Side-chain substitutions in a minibinder against a Nudix hydrolase domain

The target was a Nudix hydrolase domain-containing protein. Its binding site comprised several β-strands, their neighboring loops and the start of a helix.

Target sequence: MTSDAPKAVMRPVPAVGTACFRGDDVLLIRRGSKPLAGDWSIPGGKLEFGESLADGALRELQEETGVTARIVGLVDVVDAIFTSRRSDETARHYVLFDYAAVWEAGEPLAGDDAAHAEWISPDRLETLGLWDETRRIIEAARALVGNSSIIA

Starting 92-residue binder: SDKPLSVFEQVAAKEDIDPDDEDAPEIVNLMLESAISKKNPGLSDEEVDRRIEEFLDEFEARVSSQLSPEELAAFRAMRARGRAEREARAAQ

Backbone model:
């Protein structure tokens, strides 16, 4: 706030995530030094210019975990809009796209900003202290994967 | 759980907010204030500030065993700066 230069044009920021399954296990990462360091989360990040949402989701998965996967479906789209109380101006705007996917190759090796990457069993999932919405997304993705195999 | 607070978590996980950054407390305050206000329209600034501290207390308790002493100290320092900013604003 040392300058009142005109703001750049603000655009919604698309971000992607991938709940990737190998059998009953879901691939999660633990974040490093961000304000939520130590928190377990679905691999993901911001969409880069020139890539599709699905390609971005798989790219982030590969970069953070070393894993490649096949997308099964879109789980949810969430508008994340944060408004300043004082100015009533939108200060941050994200659009979050979460995908369900099935593992194809690679073994988890944490990379990029991830401190750790690991296949998490359903029993262990209950012990990690996940946010309710993260747990809901994982279970919705699991259902998509299960329905996909039935239809095939 | 509260969808607005869970949305904060999802964004924070995808944002690279360095706790040592001078702007980090302002960004975290803004996002939490917005999320809490959306869930509970009509809260006073004092009540919103109280709920921010409650949220950060709960988060710290959940993750403190997973952080290095340095990471925990950085998180606590960021919290203290954010608290001071909210207190200074309330005094104006």

Structures and binding outcomes alike were computed predictions, not measurements. The binder's first helix lay across target Phe82, Tyr94 and Leu96, its second ran beside target Ile81 to Arg85, and its third met target Leu36, Asp39 and Trp131. All substitutions were in the binder, and each variant was compared with the parent sequence, the best design at that point.

1. Ile17Trp/Glu33Tyr left predicted binding essentially unaltered. In the loop after helix 1, tryptophan kept isoleucine's contact with target Pro35 and also reached Leu36, although binder Ala12 lost its own contact with that leucine. In helix 2, tyrosine rested against target Arg85 as glutamate had. The parent sequence was retained.

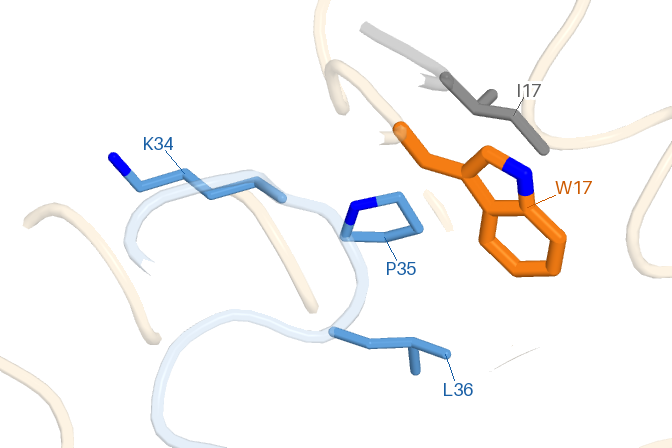
Ile17Trp beside target Lys34, Pro35 and Leu36, with the old side chain gray, the new one orange and the target residues blue. These views use one predicted model apiece and draw its polar contacts as dashes; the discussion ignores those that don't recur across predictions.

2. The Lys3Leu/Ser6Asp/Val28Ser variant was virtually indistinguishable from the parent in computed binding and was set aside. In helix 1, Asp6 added contact with target Trp131 but brought a negative charge near target Asp132, effects that may have canceled. Binder positions 3 and 28 had little or no contact with the target before or after.

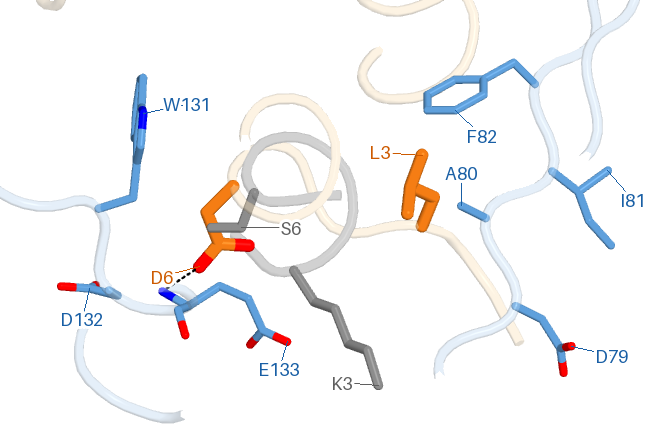
Ser6Asp and Lys3Leu, shown with target Asp79 to Phe82 and Trp131 to Glu133.

3. With Asp16Leu/Ser34Val, the binder was expected to grip about as well as before, and the parent stood. Loop residue Asp16 had lain near the like-charged target Asp113, whereas leucine settled against target Ala15, Lys46 and Tyr94. Possibly offsetting this, Val34 in helix 2 lacked the hydroxyl that had bonded to the backbone of target Thr83. Binder Glu15 also switched its salt bridge from target Lys46 to Arg31.

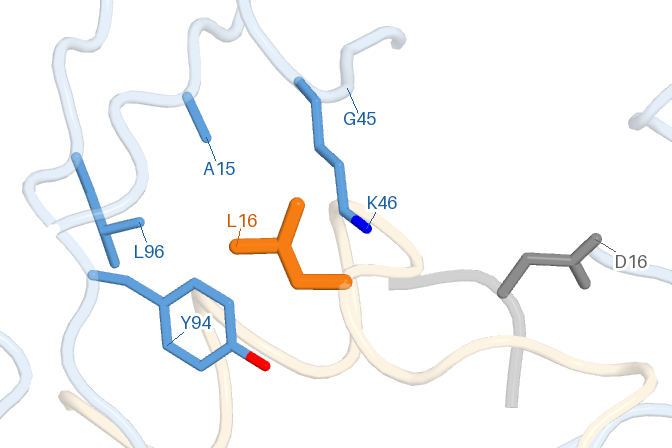
Asp16Leu near target Ala15, Lys46 and Tyr94, with the old binder superimposed on the new pose.

4. The Lys38Met/Ser44Tyr variant was predicted to bind far less tightly and was discarded. In helix 2, Lys38 had donated a hydrogen bond to the backbone of target Ile81, which a methionine side chain cannot do; loop residue Ser44 had only grazed target Arg85. The variant could not be placed reliably, so its contacts were unknown.

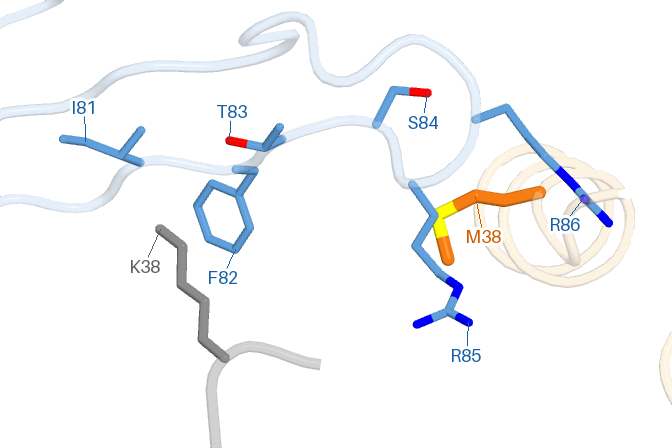
Lys38Met near target Ile81 to Arg86, with the variant superimposed on the parent's pose.

5. Lys38Met/Val48Tyr/Val63Trp greatly weakened modeled binding and was rejected. In helix 3, Val48 had touched target Arg85, and Val63 had skimmed target Ala37 to Asp39. Again no dependable binding geometry emerged. The shared Lys38Met substitution was a plausible cause, although the bulky aromatic replacements could also have contributed.

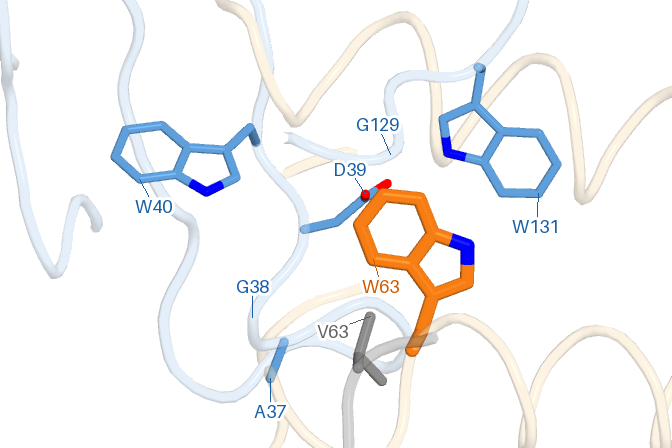
Val63Trp near target Ala37 to Trp40, with the variant overlaid on the parent's pose.

6. The Met31Phe/Val63Met form was predicted to perform on a par with the parent, which was kept. In helix 2, Phe31 extended methionine's contact with target Phe82 to Arg92 and Tyr94. In helix 3, Met63 reached target Gly38 and Asp39, while binder Phe59 lost contact with that aspartate. The redistributed packing brought no evident advantage.

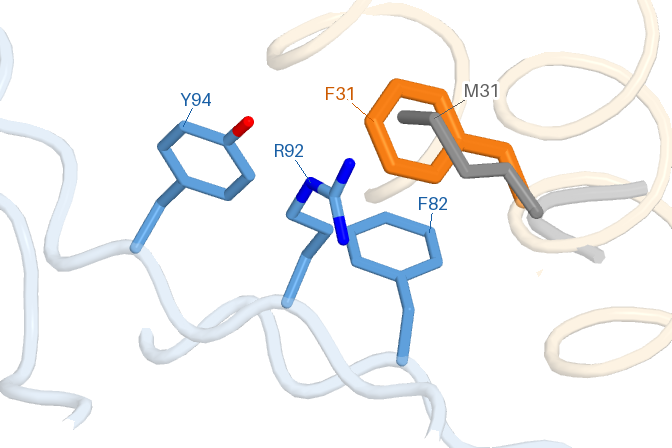
Met31Phe beside target Phe82, Arg92 and Tyr94.

7. For Phe59His, the prediction was improved binding, and this variant became the parent sequence. The helix 3 phenylalanine had lain against target Leu36, Asp39 and Trp131. Histidine kept the leucine contact and formed a hydrogen bond to the backbone of target Ala37. A smaller ring with polar nitrogens probably suited a loop that offered both a hydrophobic side chain and an available peptide group.

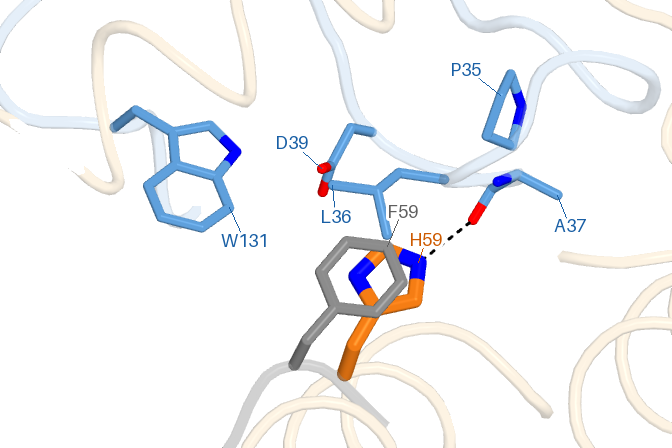
Phe59His with target Leu36, Ala37, Asp39 and Trp131.

8. Set against the new parent, Glu15Pro/His59Lys/Leu67Phe showed comparable computed binding and was not adopted. Loop residue Glu15 had formed salt bridges with target Lys46 and Arg92; in a shifted pose, proline instead met target Ile29 and Gly44. Binder Lys59 traded histidine's contacts for target Asp39, Gly129 and Trp131, and loop position 67 moved from target Ala37 to Gly38 and Asp39. The new arrangement apparently compensated for the lost bonds.

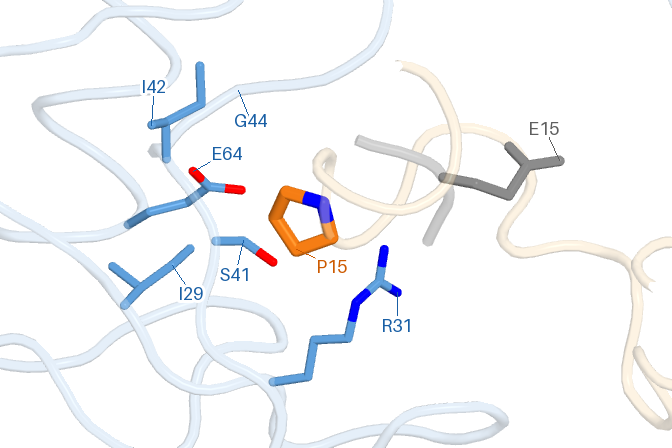
Glu15Pro near target Ile29, Arg31 and Gly44, with the old binder overlaid on the new pose.

9. With Val28Phe, the predicted grip was about the same, and the parent was unchanged. At this helix 2 position, both valine and phenylalanine touched only target Pro35, so the larger ring found no additional partner.

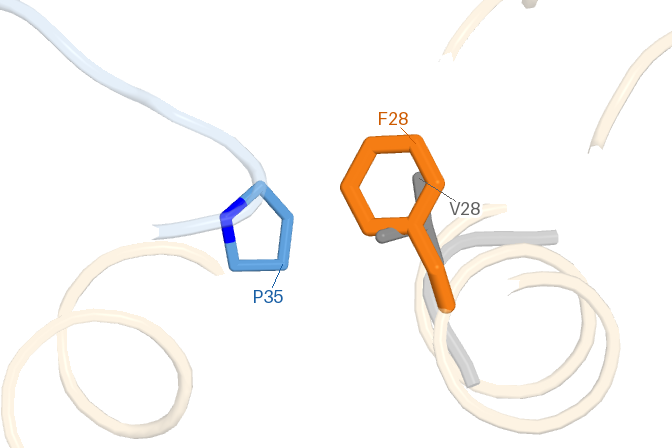
Val28Phe beside target Pro35.

10. The Lys14Arg/Pro19Ala complex was modeled as tighter, and both substitutions were carried forward. At the end of helix 1, arginine preserved lysine's packing and its salt bridge with target Asp98, while adding a hydrogen bond to the backbone of target Val16. In the following loop, Ala19 made a backbone-to-backbone hydrogen bond with target Ser33, which proline had merely touched. Arginine's branched head and alanine's backbone NH, absent in proline, both widen the options for hydrogen bonding, so either could have helped.

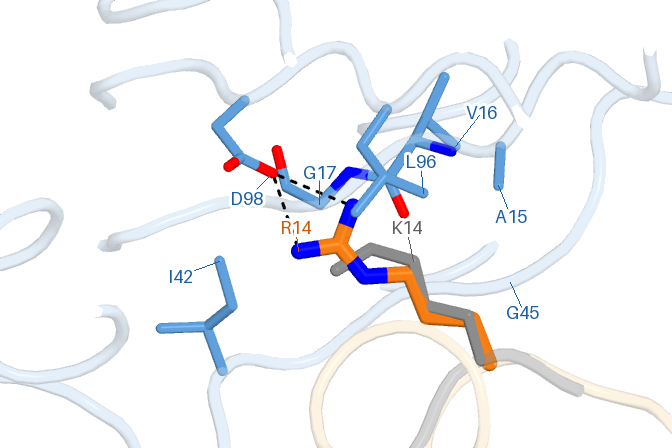
Lys14Arg among target Ala15, Val16, Gly45 and Asp98.

11. Ser1Glu/Ser6Lys/Arg14Leu weakened predicted binding and was dropped. Leucine still fitted against target Ala15 and Gly45 but lost arginine's bonds to target Asp98 and Val16, a likely source of the decline. The cause was not isolated, since Lys6 also gave up serine's contact with target Trp131. The terminal Glu1 made no lasting contact.

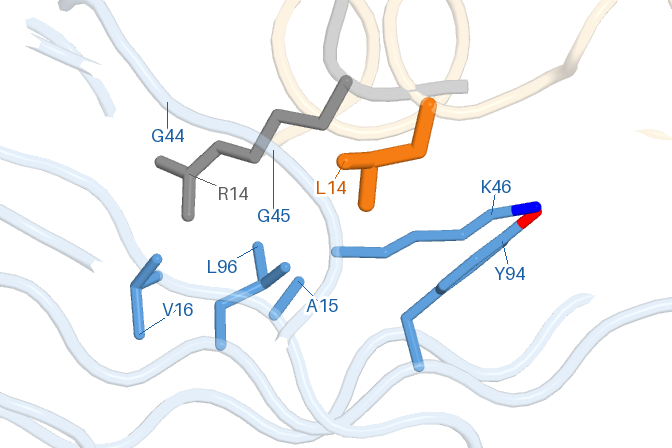
Arg14Leu among target Ala15, Val16, Gly45, Lys46 and Tyr94.

12. The Arg89Met form was computed to bind about as well as the parent, which stayed in place. Methionine in helix 4 kept contact with target Arg86 while removing a pairing of positive charges. That repulsion had presumably cost little.

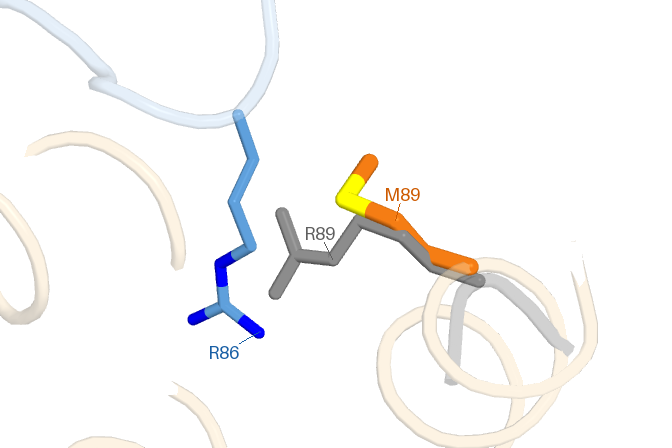
Arg89Met beside target Arg86.

13. Modeling of Glu15Tyr/Asp16Glu indicated impaired binding, and the parent was retained. Tyrosine packed against the target but forfeited glutamate's salt bridges with target Lys46 and Arg92 and its hydrogen bond to Tyr94. Binder position 16 switched its salt bridge from target Lys46 to Arg31 and approached the like-charged Glu64. The binder loop thus seemed less well matched to this basic patch.

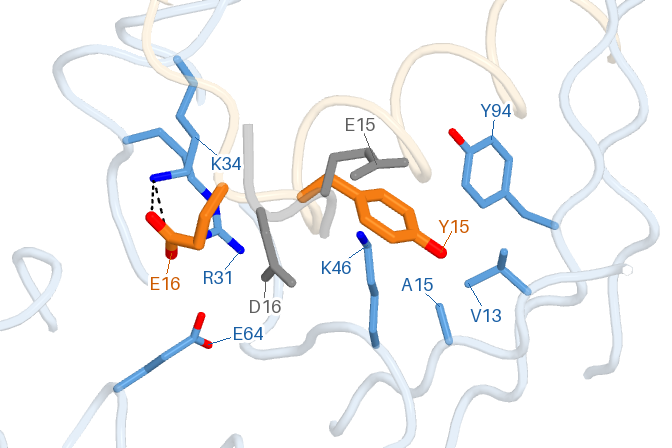
Glu15Tyr and Asp16Glu with target Arg31, Lys46, Glu64 and Tyr94.

14. The Lys38Phe variant was inferior to the parent in predicted binding and was not kept. The hydrogen bond to the backbone of target Ile81 disappeared, and the ring found no stable partner. This single substitution supported the inference that lysine helped secure helix 2 to the target strand, in keeping with both Lys38Met variants.

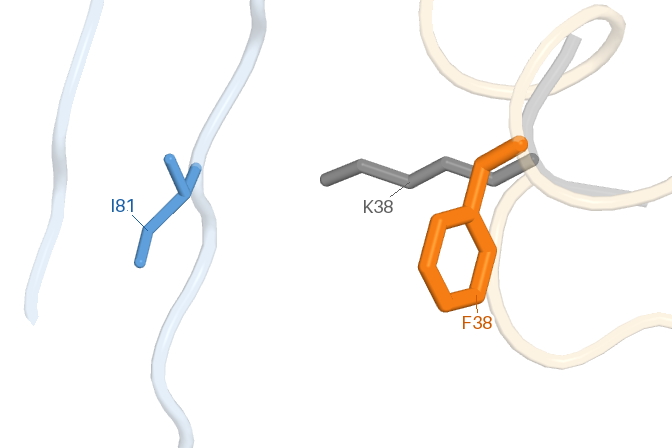
Lys38Phe shown with target Ile81.

15. With Val11Met/Leu30Phe, the binder was expected to grip far worse, and the pair was rejected. In helix 1, Met11 retained valine's contacts with target Phe82, Tyr94 and Leu96 and added Ala80. In helix 2, Phe30 lost leucine's contacts with target Thr90 and Arg92. These changes hardly explained so large a decline, although contacts lost along helix 1 suggested that extra bulk disturbed its seating.

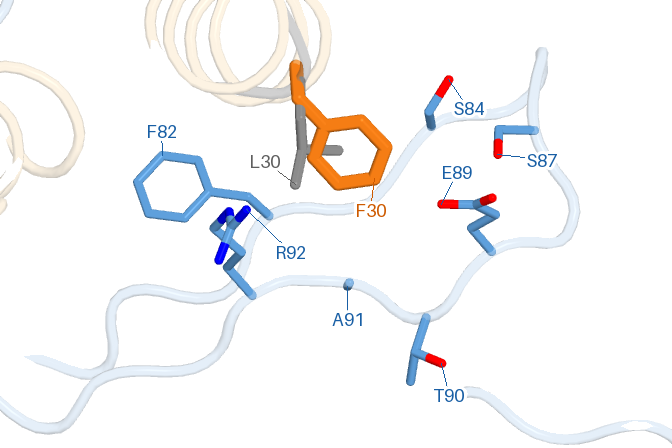
Leu30Phe near target Phe82, Ser84 and Thr90 to Arg92.

16. The Gln10Met/Glu33Asp/Ser37Arg variant was predicted to bind more tightly and became the parent sequence. In helix 1, Met10 put a nonpolar side chain against target Leu96 and also touched Glu133. In helix 2, the shorter Asp33 formed a salt bridge with target Arg85 instead of Arg86. Binder Ser37 had scarcely reached the target, whereas arginine hydrogen-bonded to target Thr83 and Ser84 and paired with Asp88. Those bonds plausibly outweighed its proximity to target Arg85, but no substitution could be credited alone.

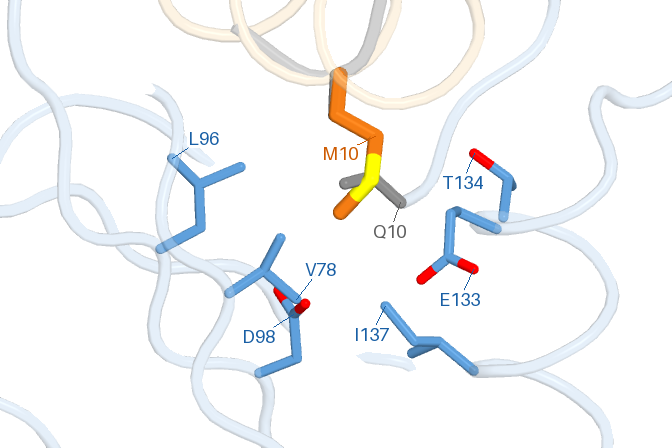
Gln10Met among target Val78, Leu96, Glu133 and Ile137.

17. Ser6Tyr/Ala13Leu/Glu15Asp sharply weakened computed binding and was discarded. Tyrosine lost serine's hydrogen bond to the backbone of target Glu133 and reached in toward target Val78, Leu96 and Asp98. Binder Val11 lost contact with target Phe82 and Leu96, suggesting that helix 1 had been displaced. Binder Leu13 lacked alanine's backbone bond to target Arg31, and the shorter Asp15 touched target Lys46 without any of glutamate's polar bonds. Each change could have contributed.

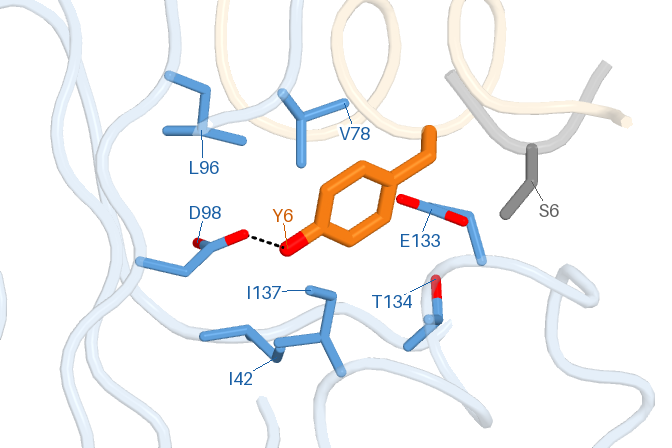
Ser6Tyr near target Val78, Leu96, Asp98 and Glu133, with the old binder superimposed on the new pose.

The best design was variant 16, which carried Gln10Met/Lys14Arg/Pro19Ala/Glu33Asp/Ser37Arg/Phe59His. It had a confidently modeled interface and was predicted to bind far better than the starting design.

Final sequence: SDKPLSVFEMVAAREDIDADDEDAPEIVNLMLDSAIRKKNPGLSDEEVDRRIEEFLDEHEARVSSQLSPEELAAFRAMRARGRAEREARAAQ

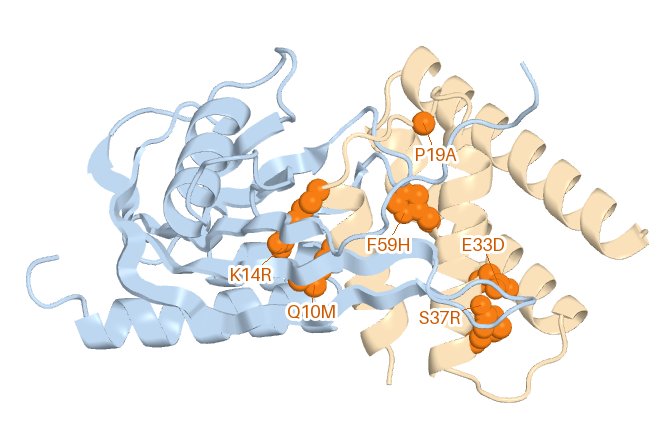
The final complex, with the target pale blue, the binder pale orange and side chains that differ from the start as orange spheres.

Overall, the predictions favored compact hydrophobic packing surrounded by polar bonds, many of them to the target's backbone. Helix 1 carried much of the interface, with binder Met10 and Val11 on the patch formed by target Phe82, Tyr94 and Leu96, and binder Arg14 reaching target Asp98 and Val16. The preferred binder loop had acidic Glu15 and Asp16 facing target Lys46, and Ala19 bonded to target Ser33. Along helix 2, Asp33 and the long hydrogen-bond donors Arg37 and Lys38 complemented target Ile81 to Asp88. In helix 3, histidine at position 59 was preferred to phenylalanine beside target Ala37.

The predictions argued against a nonpolar residue at binder position 38. Less certainly, because the substitutions came in groups, they disfavored removing the charge at 14, adding bulk at 6, 11, 13 or 30, and losing the salt bridges of Glu15 without compensation. Larger hydrophobic residues at binder positions 17, 28 and 31 brought no predicted gain. Every improvement in modeled binding instead came with a new hydrogen bond to the target's backbone.